Side-chain swaps in a minibinder against a Sphingomonas DUF4440 protein

The starting design was an 85-residue helical minibinder that sat against the strands and adjoining loops of a DUF4440 domain-containing protein from an unclassified Sphingomonas. All structures here were computed, and the effects on binding, however believable, are forecasts and not measurements.

Target sequence: MKIEVGQREIIDVIERFWRAMDARDTVTASTLVASDLIVIDAFAPFHWAGANSFNRWVDSLWAFCDSNDISVGQTTLRAPSRLNIAGDHGYVVSPAIMASARGNELVSQQGMVITTLRRLDGAWRIATLVWAGR

Starting design: SREAREFAAAWAEVIHEGGLSPVHVRAIIAVLEAQLARTGRDTPESRETIERLRRAKRESRGRLVRLPAEDAQALAALIARVTLR

Modelled complex:
């Protein structure tokens, strides 16, 4: 699949987002998401929407990591299995590996990251983020 | 076993294609060294594998750390042996 300029911009936003999240740089990550972000993830409460959803998801994520003794992890995204752009809307499905250190062991989980994006004021922002376990 | 091969393959992909942050590399090394010391399985081969990772971290100068496929497979195999046993 040949990646066009608009597709490259979207892939770049998603990669920059996960690089920031992996570095625990939530300030940078917050600049890459829409104010009305929706997140679905594999730990309670599984769904974050509405006011301050990004920060509430991040708080839950760090609490989940602390509860499971996860000290550091990172996200490896593979080439998108699906990438559609229609006007100011994007839809991307990316196979991913989440690799981390949990206590005295190294763990990994595979799944799909589903991302929707909107172009707002000339910039692409993540509007919906879903982790779908394999 | 199939689970062991899948685990090692995932880690090899992370190391070779994905790249590792310097912080993650430090954590990986710490876990490996602690586990090898605890189990008495520290060998010249395991030390060489860890040292290649240390060198790659130094050479990355703060960027993502990637190993060539052969080295990534060796490190992933070490990770699997330490973790799944």
């Amino acid at each position: 699949m040949k990646i066009e300029v608009g597709q490259r911009e979207i892939i770049d936003v998603i990669e920059r987002f996960w690089r920031a999240m992996d570095a625990r740089d939530t300030v940078t990550a917050s600049t890459l998401v829409a104010s009305d972000l929706i997140v679905i993830d594999a730990f309670a409460p599984f769904h974050w929407a509405g006011a301050n959803s990004f920060n509430r998801w991040v708080d839950s994520l760090w609490a989940f990591c602390d509860s499971n003794d996860i000290s550091v992890g990172q996200t490896t995204l593979r080439a998108p299995s699906r990438l559609n752009i229609a006007g100011d809307h994007g839809y991307v499905v990316s196979p991913a590996i989440m690799a981390s250190a949990r206590g005295n062991e190294l763990v990994s989980q595979q799944g799909m990251v589903i991302t929707t994006l909107r172009r707002l004021d000339g910039a692409w922002r993540i509007a919906t983020l879903v982790w779908a376990g394999r | 076993s199939r689970e062991a091969r899948e685990f090692a393959a995932a880690w090899a992909e992370v190391i070779h294609e994905g790249g590792l942050s310097p912080v993650h590399v430090r954590a990986i090394i710490a876990v490996l060294e602690a586990q090898l010391a605890r189990t008495g399985r520290d060998t010249p081969e395991s030390r060489e594998t860890i040292e290649r990772l240390r060198r790659a971290k130094r050479e990355s100068r703060g960027r993502l750390v990637r190993l060539p496929a052969e080295d990534a497979q060796a490190l992933a195999a070490l990770i699997a042996r330490v973790t799944l046993r």

Binder helix 1 laid F7, A10, W11 and V14 on a nonpolar patch formed by target I97, A99, L106 and V107, while its E13 made a salt bridge with target R78. In the following loop, G19 and S21 formed backbone hydrogen bonds to target Q74. Helix 2 ran from target V72 and Q74 toward L106 and the N104 loop, and I79 of helix 4 also met L106. Each variant was made from, and compared with, the best design so far, called the incumbent.

The first variant combined E13→R in helix 1 with A27→N in helix 2, and it underperformed in silico. Binder E13 had paired with target R78 and rested on I97, whereas A27 only grazed target V72 and A101. The variant had no reliable pose. Placing a positive charge beside R78 was a plausible cause, but this variant could not separate the swaps.

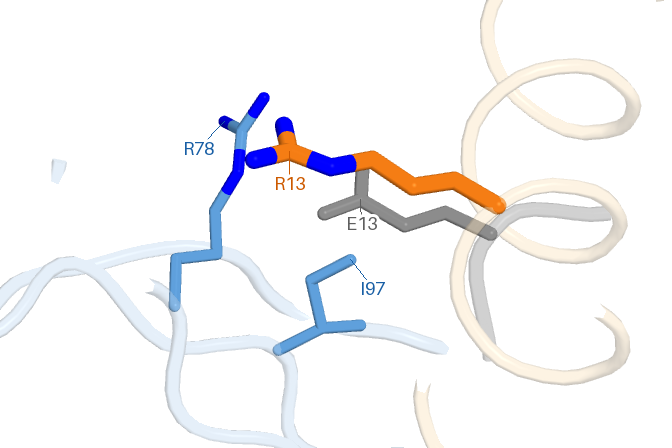
Close-up of E13→R laid onto the earlier design's pose, with the old side chain in gray, the new one in orange and target R78 and I97 in blue. Only one of the repeated predictions is pictured each time, with dashes for its possible hydrogen bonds; the text follows the consensus of the predictions, so the two can differ.

Pairing F7→M in helix 1 with A27→V made the design more likely to bind, by the model. Binder F7 had lain against target V107, but methionine found no consistent partner. V27 settled onto target V72, while binder V23 lost its contact with that residue. A small branched side chain may suit this nonpolar spot, although neither swap could be credited alone. Both were carried forward.

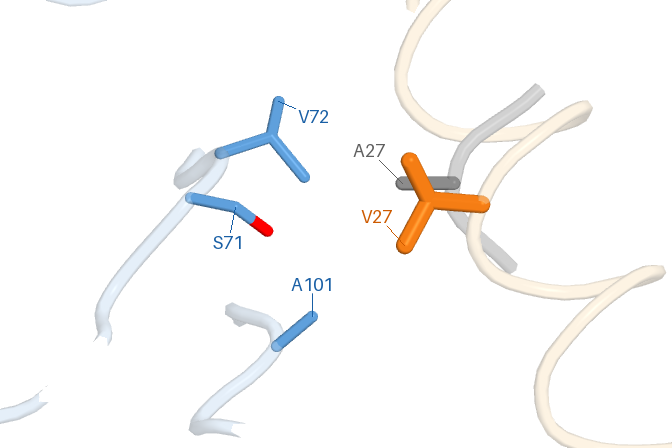
Close-up of A27→V with target S71, V72 and A101.

With T83→H in helix 4, the design underperformed the new incumbent by a wide margin in silico. The threonine had only brushed target L106, and no dependable pose emerged with histidine. The ring may have been too bulky, but so faint a contact did little to explain the loss.

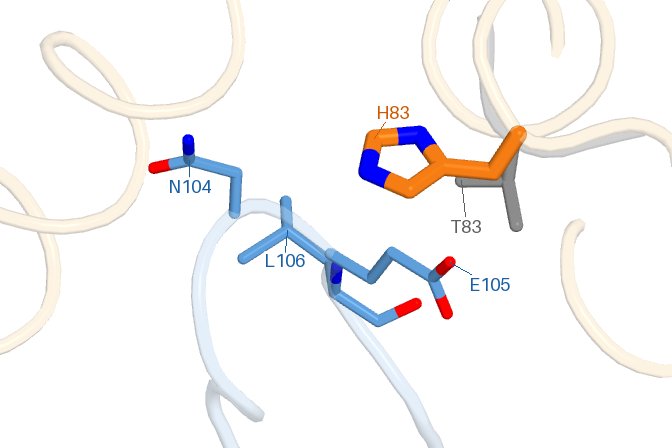
Close-up of T83→H with target N104, E105 and L106.

V27→H left the binder far less likely to bind, by the model. Valine had rested on target V72, and the histidine variant could not be placed with confidence. A larger, more polar side chain probably fitted this nonpolar contact poorly, a reading also consistent with the earlier variant carrying asparagine here.

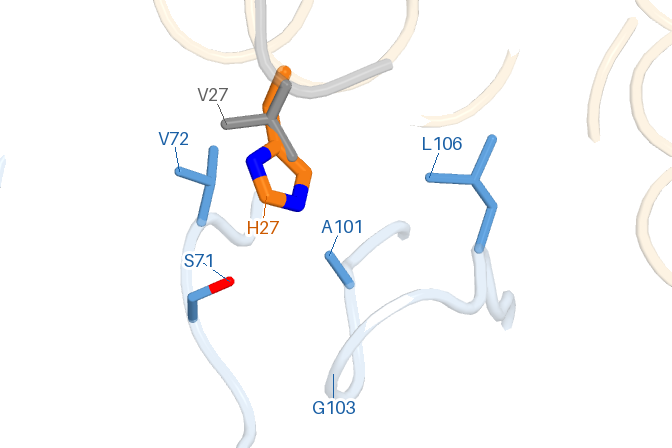
Close-up of V27→H with target S71, V72, A101, G103 and L106.

The helix 2 swap L32→R underperformed badly in silico. In the incumbent, L32 belonged to the hydrophobic cluster around target L106, whereas the variant had no trustworthy pose. Arginine presumably brought a charge that was costly to bury against leucine.

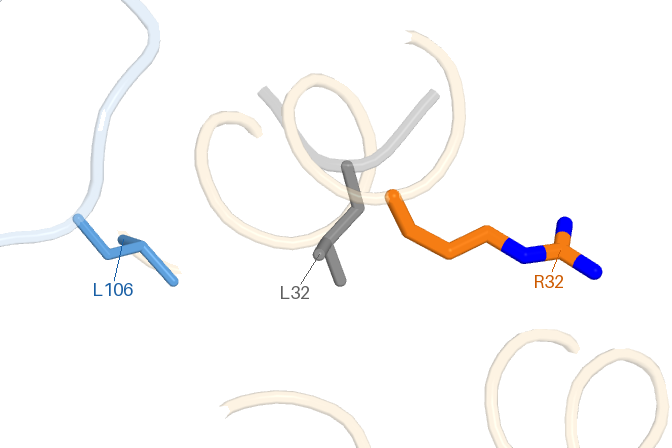
Close-up of L32→R with target L106.

By the model, A10→Y in helix 1 made binding much less likely. Alanine had sat directly against target I97, and the placement of the tyrosine variant was uncertain. The helix probably approached the strand too closely here to admit an aromatic ring.

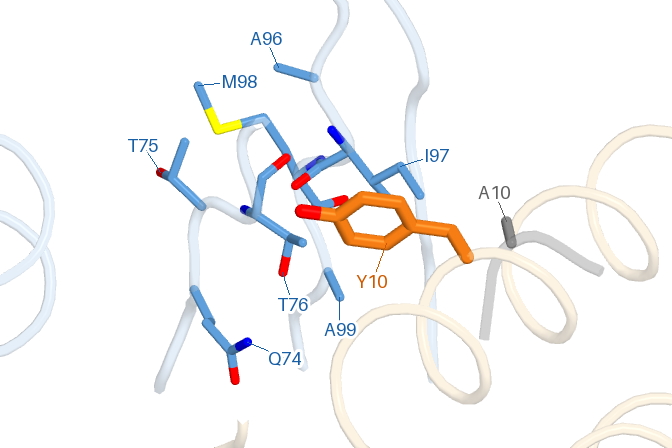
Close-up of A10→Y laid onto the earlier design's pose, with target Q74, T75, T76, A96, I97, M98 and A99.

E13→R was next made on its own and heavily underperformed in silico. The glutamate had supplied both a salt bridge to target R78 and nonpolar contact with R78 and I97, and no reliable pose remained after the swap. The charge reversal was therefore unfavorable without A27→N, probably because it turned attraction into repulsion.

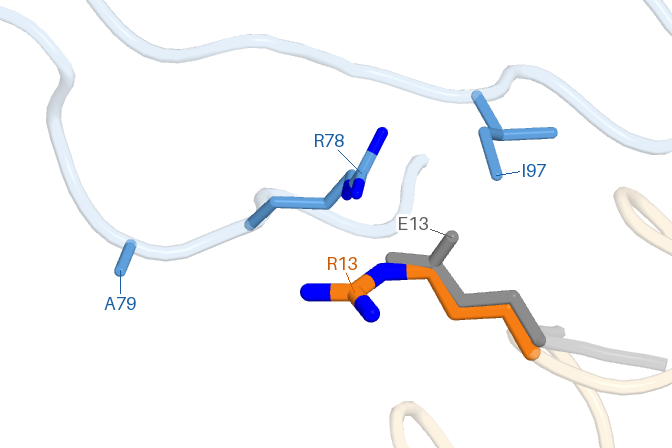
Close-up of E13→R with target R78, A79 and I97.

The variant carrying I79→L in helix 4 was far less likely to bind, by the model. Isoleucine had leaned on target L106, and the leucine variant lacked a convincing pose. The two residues match in size and are both hydrophobic, so the position of the branch may have mattered, at the interface or within the binder. The contacts did not settle this.

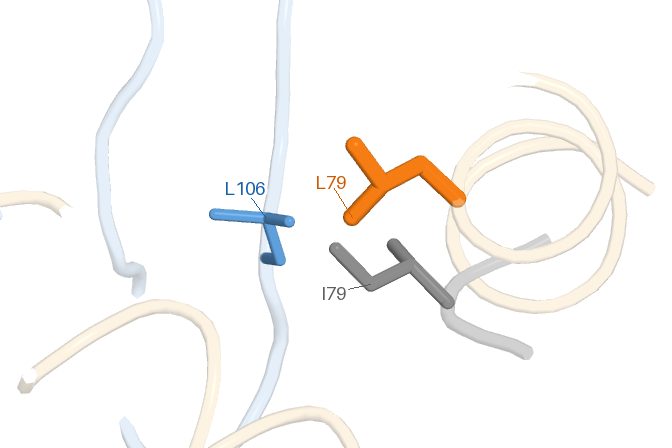
Close-up of I79→L with target L106.

A34→R in helix 2 outperformed the incumbent in silico. Alanine had scarcely reached target N104, whereas arginine formed a hydrogen bond with it. A long hydrogen-bond donor appeared to suit this polar loop at the rim of the site. The swap was kept, joining M7 and V27.

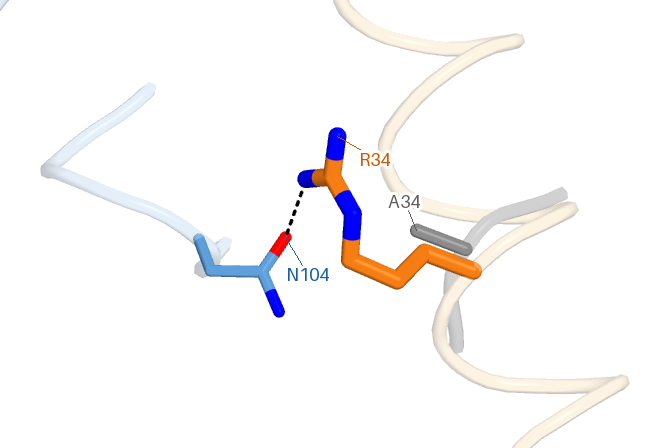
Close-up of A34→R with target N104.

Shortening the helix 1 acid with E13→D made the design much less likely to bind, by the model. Aspartate retained the salt bridge to target R78 but lost the snug contact that glutamate had made with R78 and I97. Charge alone thus seemed insufficient, and glutamate's extra methylene probably supplied useful reach and nonpolar surface.

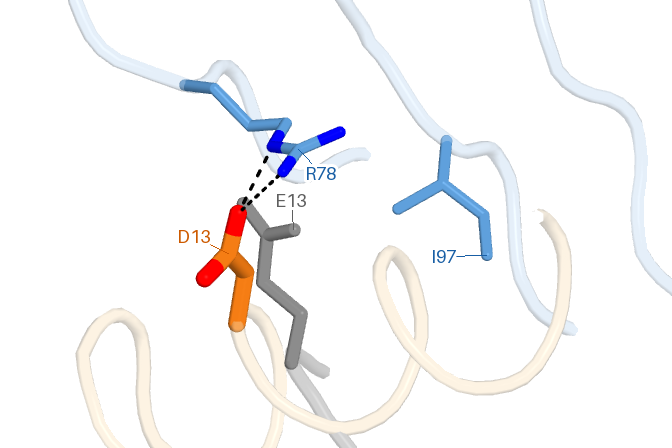
Close-up of E13→D with target R78 and I97.

In silico, A10→F underperformed by a large margin. Alanine's close fit against target I97 gave way to an uncertain pose. Since phenylalanine lacks tyrosine's hydroxyl, the two results together pointed to bulk, more than polarity, as the obstacle at this position.

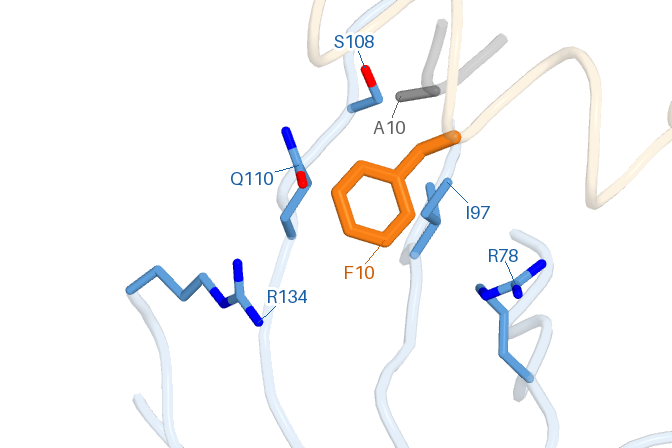
Close-up of A10→F with target R78, I97, S108, Q110 and R134.

A variant with I28→W in helix 2 came out far less likely to bind, by the model. Binder I28 had nestled against target L106, and no firm pose was found with tryptophan. The indole was probably too large for a space shared with neighboring aliphatic side chains.

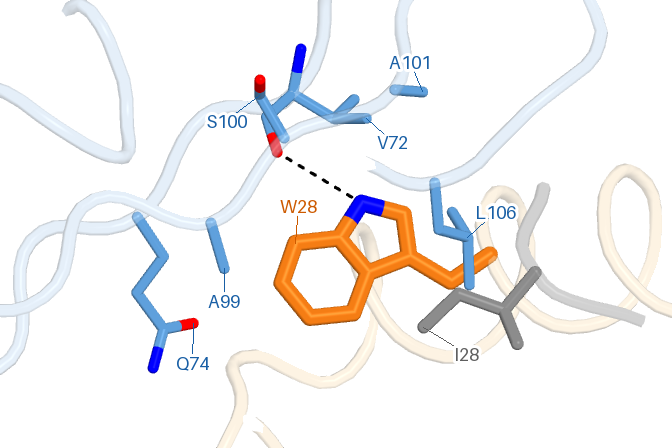
Close-up of I28→W with target V72, Q74, A99, S100, A101 and L106.

G18→S, at the end of helix 1, sharply underperformed in silico. Glycine had lightly touched target R19 and T76, and serine still grazed T76. Elsewhere, binder W11 exchanged its contact with target S108 for one with S100, binder V14 left target A99, and binder S21 lost its hydrogen bond to target Q74. Glycine may have allowed a backbone turn that positioned both the helix and the loop.

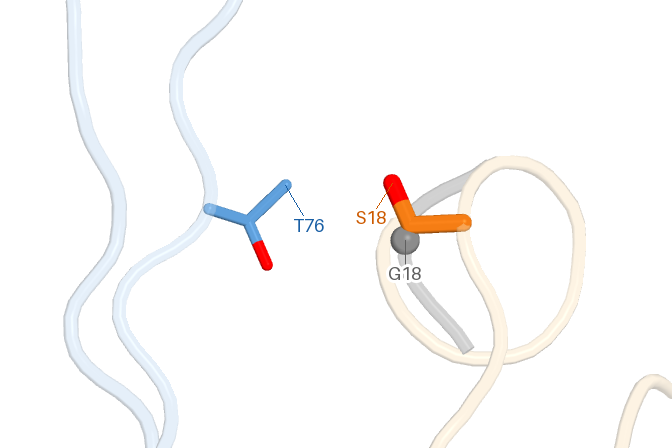
Close-up of G18→S with target T76.

After Q35→L in helix 2, binding was much less likely, by the model. Glutamine had hydrogen-bonded to the backbone of target N104, and the leucine variant had no dependable pose. Leucine's side chain cannot make that bond, so it may have left a polar backbone group without a partner.

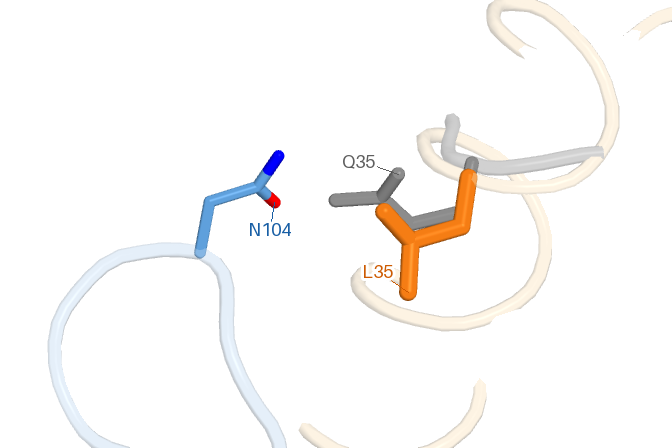
Close-up of Q35→L laid onto the earlier design's pose, with target N104.

The loop swap G19→A, combined with R34→A, greatly underperformed in silico. Binder G19 had made a backbone hydrogen bond to target Q74, and R34 had bonded to target N104. The variant could not be positioned reliably. Reverting R34 gave up an earlier gain, but a previous incumbent had held its pose with A34. G19→A therefore probably added to the loss, perhaps by restricting the loop's backbone.

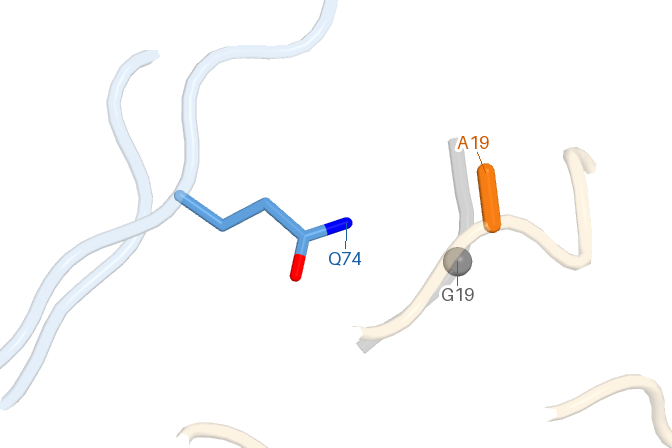
Close-up of G19→A with target Q74.

H24→F in helix 2 yielded a design that was more likely to bind, by the model. Histidine had lain against target V72, Q74 and A99 and hydrogen-bonded to Q74. Phenylalanine gave up that bond but kept the other contacts and extended them to target G73 and S100. Broader nonpolar coverage of the strands apparently outweighed the lost bond, and the swap was kept.

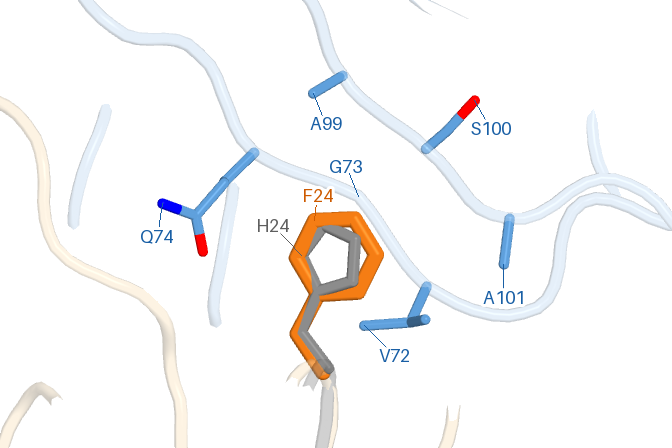
Close-up of H24→F with target V72, G73, Q74, A99, S100 and A101.

The best design overall carried F7→M, H24→F, A27→V and A34→R. It far outperformed the starting design in silico, and its interface was predicted with confidence.

Final design: SREAREMAAAWAEVIHEGGLSPVFVRVIIAVLERQLARTGRDTPESRETIERLRRAKRESRGRLVRLPAEDAQALAALIARVTLR

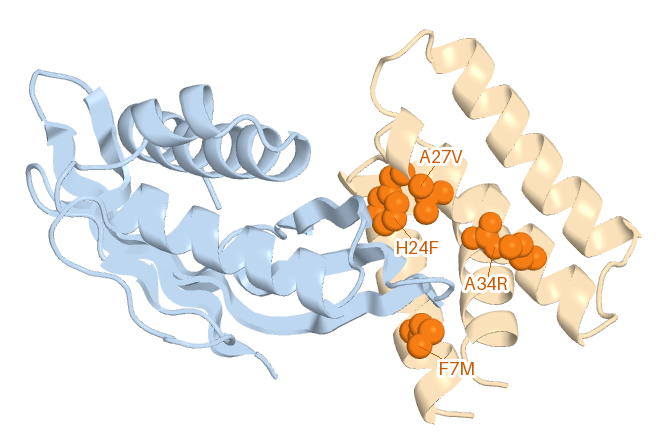
The whole final complex, with the target in pale blue, the binder in pale orange and the side chains that differ from the start as orange spheres.

Taken together, the predictions favored a closely fitted nonpolar center. Binder A10 and V14 met target I97, W11 spanned target A99 and L106 to S108, and F24 and V27 covered the strand around target V72. Aliphatic I28, V31, L32 and I79 surrounded target L106. W11, V14 and V31 were never varied, so their roles were inferred from contacts alone, and M7 and V27 arrived only as a pair.

Around that center, the predictions favored specific polar partners: a full-length glutamate at binder position 13 for target R78, R34 and Q35 for the target's N104 loop, and glycines at 18 and 19 beside the backbone bonds to target Q74. An aromatic ring suited position 24, but the model disfavored large rings at 10 and 28, histidine at 27 and 83, arginine at 13 and 32, and leucine at 35. Even the conservative swaps E13→D and I79→L were predicted to be costly, which suggested that this target is sensitive to side-chain length and shape as well as chemistry.